# A nanobody against an Actinomycetota nucleotidyltransferase domain

An aspartate on a strand, its charge set beside phenylalanine and leucine side chains, marked this site on a nucleotidyltransferase domain-containing protein from an Actinomycetota bacterium. Nothing was tested at the bench: all structures and binding effects are model predictions.

Target: MKVGEQVKLKKRLFEILSKTYKSNNIFIFGSHAYGKPDVDSDYDIAIIVKKSSLPQYKRSRIGYSKLRGIGLPVELLVFTEDEIKRLKNVKTSLVSTILEKGLRLDR

Starting nanobody: QVQLQESGGGLVQAGGSLRLSCAASGHTSSINAMGWFRQAPGKEREFVGAIHFRYDLTSYADSVKDRFTISRDNAKNTVYLEMNNLKPEDTAVYYCAASRRRRYFPGEESEFDYWGQGTQVTVSS

Predicted starting complex, target first:
């Protein structure tokens, strides 16, 4: 994939997810942020929302639906701000790693 | 193929506790998550909770949140369901399930590829 195509796709991903979740706090983590991705590597995306009435296993469903046809293999995690607050100071937690080494998916 | 074997079911009084185990054998390297479903008589099978292996991420159905805990023993390919403050409505056959999907929070039956035979849990009043 050409660099310009990556930039366009990441921008499109941000536009869809920020609208869907009403949040600009969106990170890439995993191999595409601090590892060595291969051609089949998923884009691991974390989205931080203010609140959610859904259990964690249901929060990502609308995101996957809105991303249908985007052409990227994406895996979504959706955290609340309260969950982030509890876990950000737990060393080696996934949350602390995302906040330290993750790449913001800004426009 | 993957084989799943549940154990630890039984009869317990309301307010009591049980710990279920599920041991996975066979081609376990393909498994990314394991979880638990349950089915009460006359009802559809429902999600209880799951653990994803990449970051040990757990999630639970609202009906069991804060009463049930899922953990695993990486060395033994075994997942546990610790059930506390049991209620008569928790009476069901509990099924272990495993998923090859990379999705971090699986919860739909279609996302699970392998299933155990089930173990009965009965909570008396």
């Amino acid at each position: 994939m050409k660099v310009g195509e990556q930039v366009k796709l990441k921008k499109r991903l941000f536009e869809i997810l920020s609208k869907t979740y009403k949040s600009n706090n969106i990170f890439i983590f995993g191999s595409h942020a601090y590892g060595k991705p291969d051609v089949d590597s998923d884009y691991d995306i974390a989205i931080i929302v203010k609140k959610s009435s859904l259990p964690q296993y249901k929060r990502s469903r609308i995101g996957y639906s809105k991303l249908r046809g985007i052409g990227l293999p994406v895996e979504l995690l959706v955290f609340t701000e309260d969950e982030i607050k509890r876990l950000k100071n737990v060393k080696t937690s996934l949350v602390s790693t995302i906040l330290e080494k993750g790449l913001r998916l800004d426009r | 193929q993957v084989q799943l074997q549940e154990s630890g079911g039984g009869l317990v009084q309301a307010g009591g506790s049980l710990r279920l185990s599920c041991a996975a054998s066979g081609h376990t390297s393909s498994i990314n998550a394991m979880g638990w479903f349950r089915q009460a008589p006359g009802k559809e099978r429902e999600f209880v909770g799951a653990i994803h292996f990449r970051y040990d991420l757990t999630s639970y159905a609202d009906s069991v949140k804060d009463r049930f805990t899922i953990s695993r023993d990486n060395a033994k390919n075994t997942v546990y369901l610790e059930m506390n403050n049991l209620k008569p409505e928790d009476t069901a056959v509990y099924y272990c399930a495993a998923s090859r999907r990379r999705r971090y929070f699986p919860g739909e039956e279609s996302e699970f590829d392998y299933w155990g035979q089930g173990t009965q849990v009965t909570v008396s009043s």

Numbering is sequential along each chain, without an antibody scheme. That aspartate, the target's Asp44, initially formed a salt bridge with Arg54 in the binder's CDR2 and a hydrogen bond with Tyr104 in CDR3. Each variant was compared with the working design, the best so far.

## S59I

S59I ranked far worse. Ser59 in CDR2 had grazed the target's Gln56 and Tyr57; with isoleucine, the binder could not be placed reliably. A larger, wholly nonpolar side chain may fit poorly here.

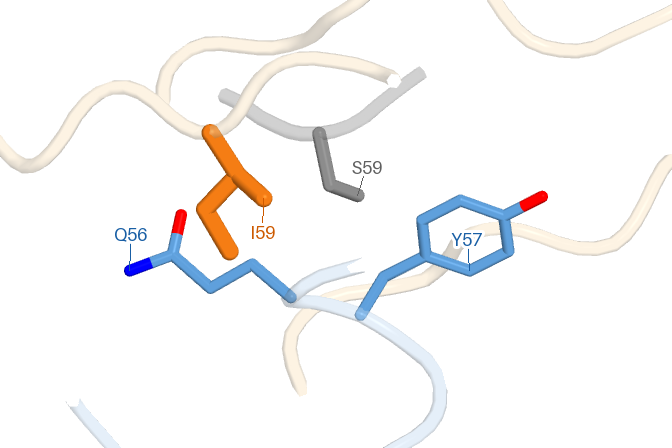
S59I beside target Gln56 and Tyr57, with the old side chain gray, the new one orange and target residues blue. In every panel, a dashed line is a polar contact in that particular model; the text counts only contacts that most of the models share.

## F105S

The modelled interaction weakened with F105S. Phe105 in CDR3 had rested against the target's Gln56, Tyr57 and Leu77, whereas serine made no lasting contact, probably being too small to cover that patch. The binder's Tyr104 also lost its hydrogen bond to target Asp44.

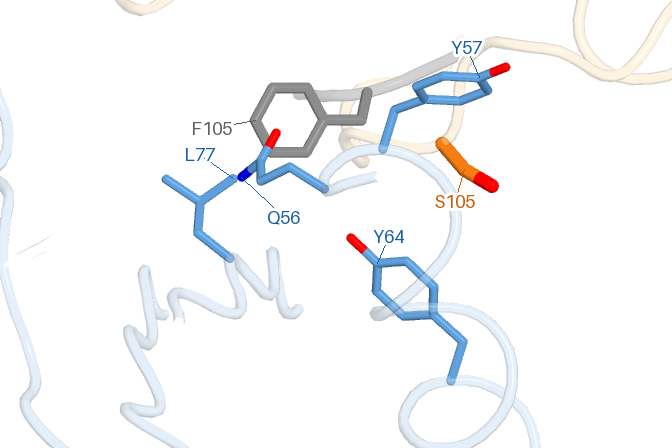
F105S with target Gln56, Tyr57, Tyr64 and Leu77.

## S59N, R103Q and P106G

This trio underperformed in silico. Asn59 leaned on target Tyr57, Gln103 kept arginine's contact with target Tyr64, and the Gly106 backbone hydrogen-bonded to target Arg61. However, the binder's Tyr104 lost its hold on target Phe29 and its hydrogen bond to Asp44. No single mutation could be blamed.

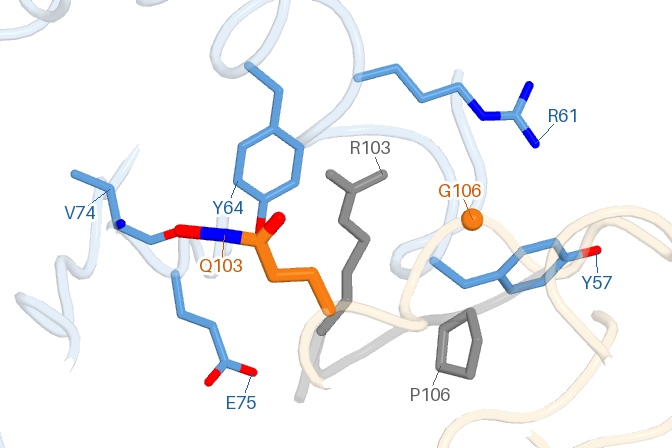
R103Q and P106G with target Tyr57, Arg61 and Tyr64.

## Y55R

Y55R was predicted to impair binding. Arginine preserved this CDR2 position's contacts with target Phe29 and Leu94 and added a salt bridge to Asp44, while the binder's Tyr104 lost touch with Phe29. A ring may suit these hydrophobic neighbours better than a flexible, charged chain.

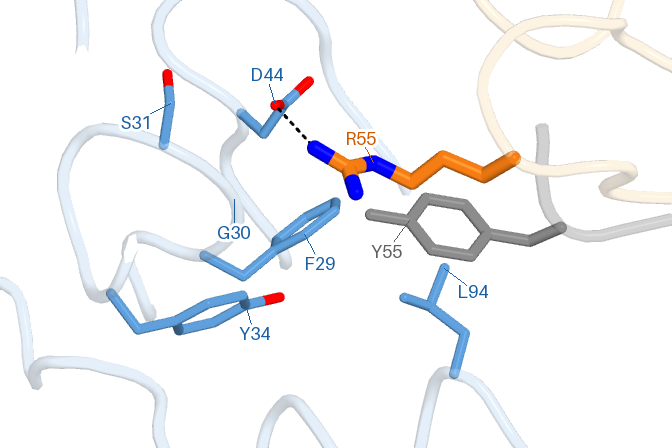
Y55R with target Phe29, Asp44 and Leu94.

## S59N, R103F and F105P

Together, these made binding much less likely, by the model, and no dependable pose emerged. Proline removed the ring that had covered target Tyr57 and Leu77 and may have constrained CDR3, but its effect was not isolated.

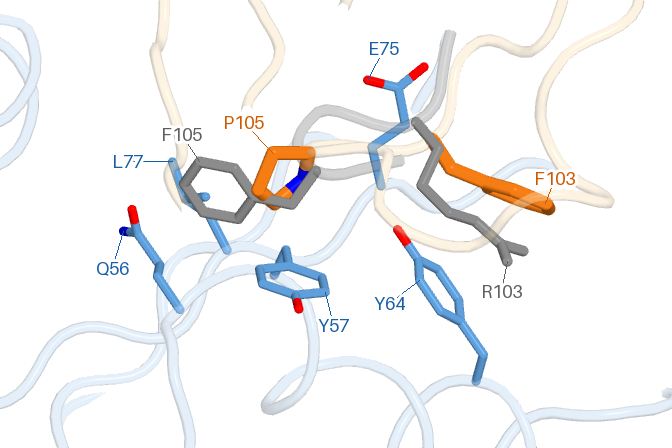
R103F and F105P with target Gln56, Tyr57, Tyr64 and Leu77.

## Y55L

Y55L ranked worse. Tyrosine had spanned target Phe29 and Leu94, but leucine only brushed Phe29, suggesting that hydrophobicity without enough reach was insufficient.

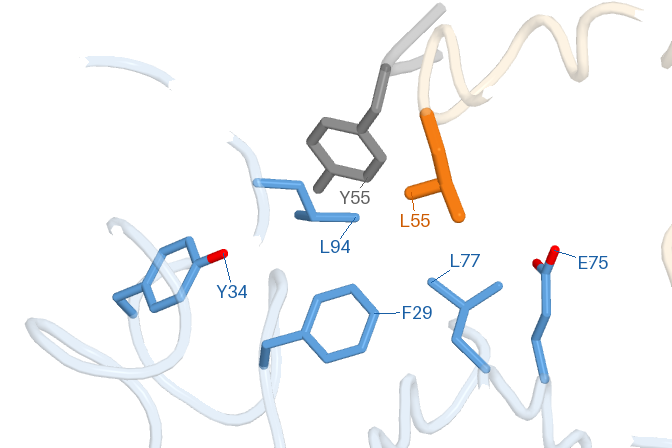
Y55L with target Phe29 and Leu94.

## P106I

P106I outperformed the starting nanobody in silico and became the working design. Both proline and isoleucine at this CDR3 position only skimmed target Tyr57, and the binder's Tyr104 lost contact with target Phe29. The contacts did not explain the gain; releasing proline's backbone constraint may have helped.

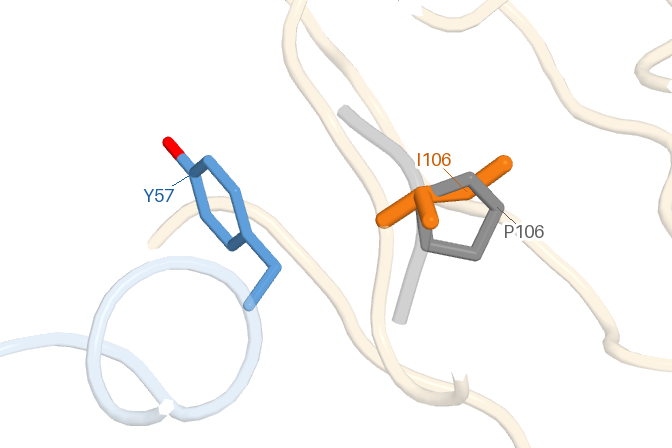
P106I beside target Tyr57.

## R102Y, R103E and G107W

These CDR3 mutations ranked far worse, leaving the pose uncertain. Arg102 had formed a salt bridge with target Asp42, and the backbone of Arg103 had bonded to target Glu75. Replacing both positive charges and adding a negative one plausibly clashed with this acidic surface, though bulky Trp107 may have contributed.

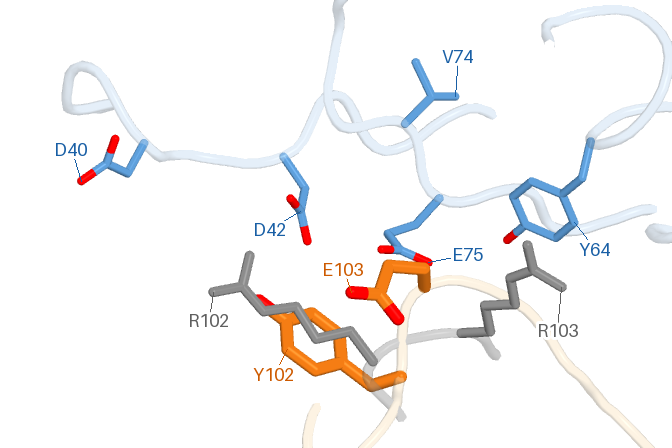
R102Y and R103E, laid onto the earlier design's pose, with target Asp42, Tyr64 and Glu75.

## L57V, R103G and Y104A

The modelled interaction became much weaker with this combination, and no convincing complex formed. The binder's Leu57 had touched target Leu77 and Leu94, Arg103 had met Tyr64, and Tyr104 had engaged Asp44, Glu75 and Leu77. Shortening all three probably removed too much contact surface.

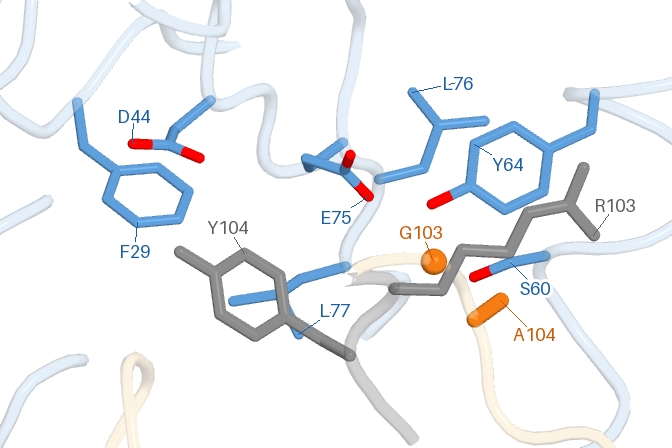
R103G and Y104A, laid onto the earlier design's pose, with target Asp44, Tyr64, Glu75 and Leu77.

## Y55F

Y55F underperformed in silico. Phenylalanine retained the contacts with target Phe29 and Leu94, so they offered no explanation for the cost of removing the hydroxyl.

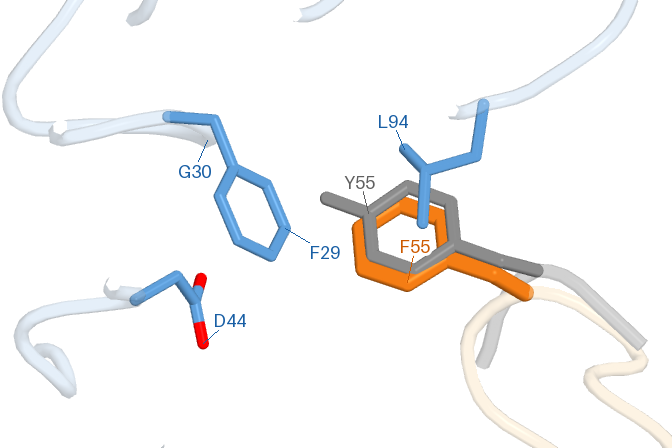
Y55F with target Phe29 and Leu94.

## S59T, Y104N and F105W

This variant was predicted to impair binding severely. Thr59 remained peripheral, and Trp105 kept phenylalanine's contacts with target Gln56, Tyr57 and Leu77 but not Phe79. Asn104 held only target Leu77, giving up Asp44 and Glu75. The binder's Tyr55 picked up a hydrogen bond to Asp44, apparently without compensating.

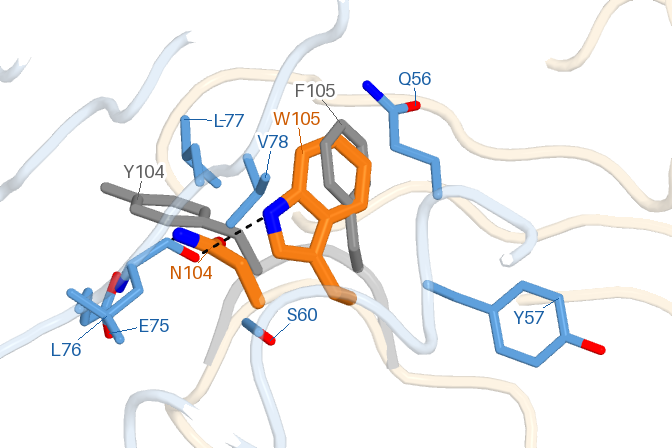
Y104N and F105W with target Gln56, Tyr57, Glu75 and Leu77.

## L57Y, R103M and G107W

These three ranked far worse, and the model found no trustworthy placement. Large rings replaced the binder's Leu57, near target Leu77 and Leu94, and Gly107, near target Tyr57, while position 103 lost its charge. Crowding, lost electrostatic attraction or both could have been responsible.

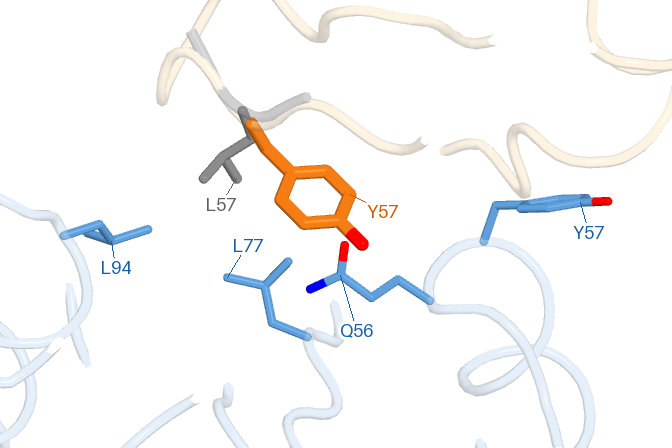
L57Y, laid onto the earlier design's pose, with target Gln56, Tyr57, Leu77 and Leu94.

## Y55F, R102T and G107R

This combination was predicted to improve binding and became the working design. Phe55 added target Gly30 and Asp44 to its contacts, Thr102 traded the salt bridge with target Asp42 for a hydrogen bond to Glu75, and Arg107 settled against target Tyr57.

The binder's Arg103 now formed a salt bridge with target Glu75 and a hydrogen bond to the Val74 backbone, although its Phe47 and Leu57 each lost contact with part of the site. Since Y55F alone had ranked worse, the gain probably depended on one or both CDR3 mutations.

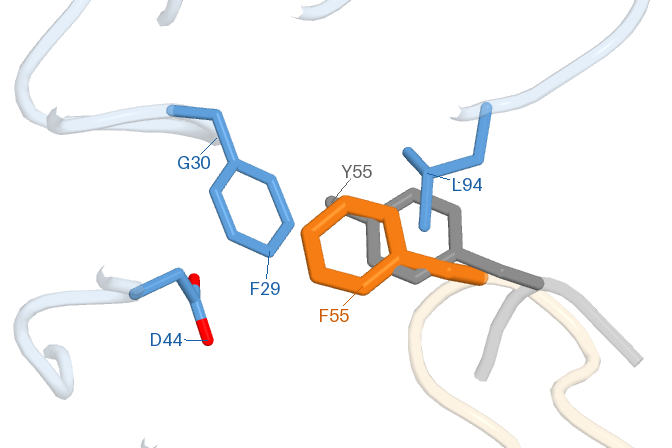
Y55F with target Phe29, Gly30, Asp44 and Leu94.

## F53L

F53L strengthened the modelled interaction and was carried forward. Neither side chain at this CDR2 position touched the target consistently, so the effect was probably indirect. The binder's Ser59 gained contact with target Tyr57, Arg107 hydrogen-bonded to that tyrosine, and Tyr104 regained target Phe29. Contacts with target Asp42 and Gly30 lapsed.

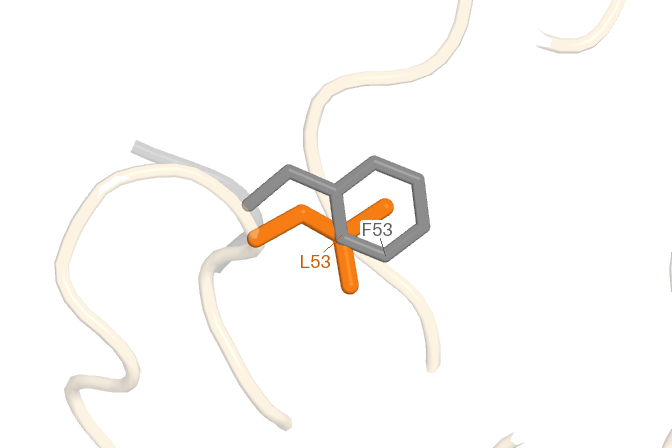
F53L, with no target residue close enough to be drawn.

## R107G

R107G was much less likely to bind, by the model. Arginine had lain against target Tyr57 and hydrogen-bonded to it; glycine could offer no such side chain, and the pose became unreliable. Earlier designs had tolerated Gly107, so this dependence seemingly arose with the intervening mutations.

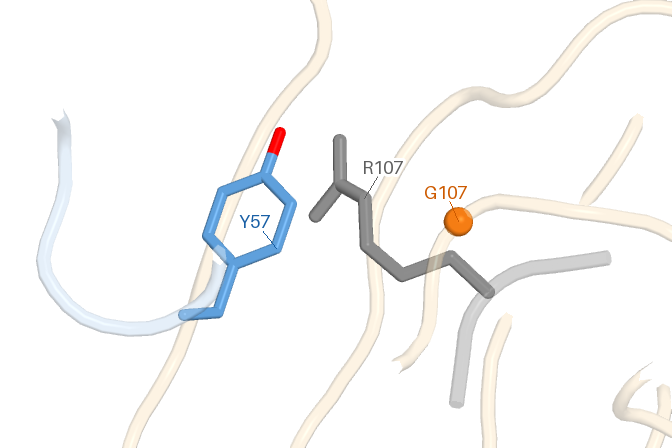
R107G beside target Tyr57.

## H52Q

H52Q ranked about level with the working design and was not adopted. Neither histidine nor glutamine at this CDR2 position made persistent contact with the target.

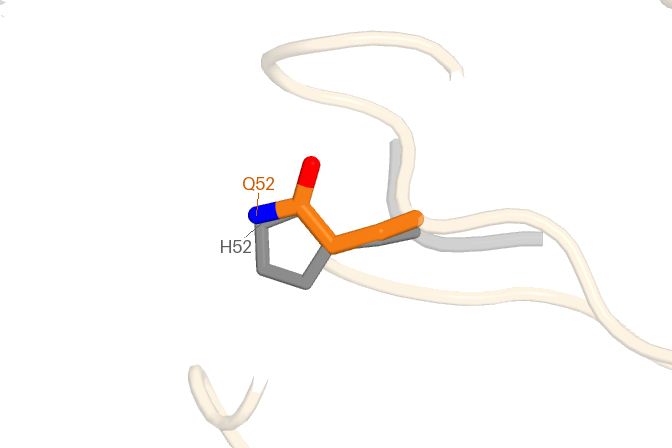
H52Q, with no target residue near enough to be shown.

## Y104N

On its own, Y104N ranked far worse. Tyrosine had contacted target Phe29, Glu75, Leu76 and Leu77 while hydrogen-bonding to Asp44. Asparagine managed only a backbone hydrogen bond to Glu75, and the binder's Ser59 and Arg107 loosened their grip on target Tyr57. A short amide apparently could replace neither the ring's surface nor the hydroxyl's reach.

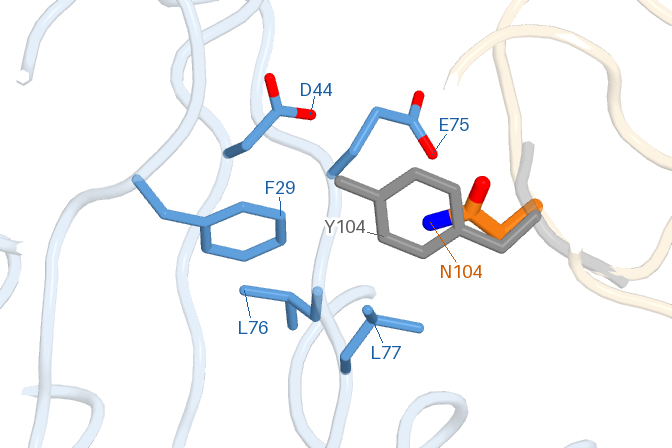
Y104N with target Phe29, Asp44, Glu75, Leu76 and Leu77.

## L57K, R103K and Y104M

This set underperformed badly in silico, with no credible pose. Lys57 put a charge where leucine had met target Leu77, Lys103 lacked the guanidinium that had engaged target Val74 and Glu75, and Met104 had no hydroxyl for target Asp44. Their separate costs remained unknown.

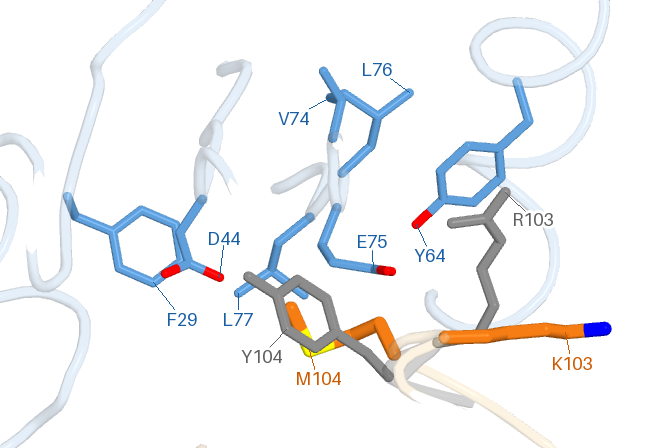
R103K and Y104M, laid onto the earlier design's pose, with target Asp44, Tyr64, Val74 and Glu75.

## The final design

The best design carried F53L, Y55F, R102T, P106I and G107R. It ranked far better than the start, with a confidently predicted interface.

Final nanobody: QVQLQESGGGLVQAGGSLRLSCAASGHTSSINAMGWFRQAPGKEREFVGAIHLRFDLTSYADSVKDRFTISRDNAKNTVYLEMNNLKPEDTAVYYCAASRRTRYFIREESEFDYWGQGTQVTVSS

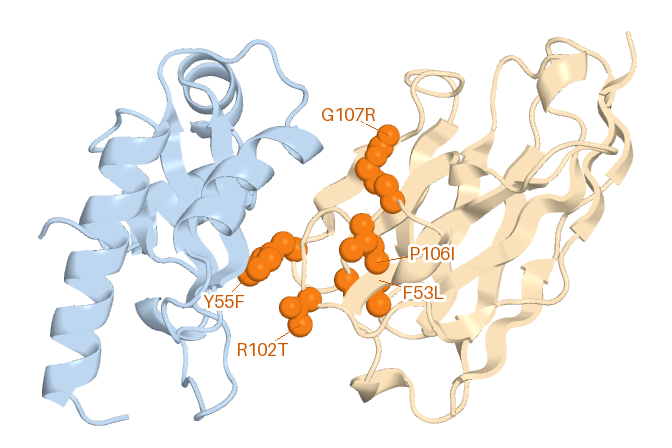
The final complex, with the target pale blue, the binder pale orange and side chains that differ from the start as orange spheres.

## What this target wants

The predictions favored tyrosine at binder position 104, covering target Phe29 and the Glu75 to Leu77 strand while hydrogen-bonding to Asp44. They also favored phenylalanine at 105 against target Tyr57 and Leu77, an aromatic ring at 55 across target Phe29 and Leu94, and, in the final context, arginine at 107 against target Tyr57. Phenylalanine succeeded at 55 only alongside other mutations.

The target's acidic residues were met by the binder's Arg54 at Asp44 and by Thr102 and Arg103 at Glu75. Binder Leu57 and Ser59 completed the surface, although Leu57 and Arg103 were replaced only in combinations and Arg54 never was. Leu53 and Ile106 appeared to help indirectly.

The model argued against small side chains at binder positions 104, 105 and, once the loops had changed, 107, and against isoleucine at 59 and leucine or arginine at 55. More tentatively, it disfavored a negative charge at 103, facing the target's Glu75.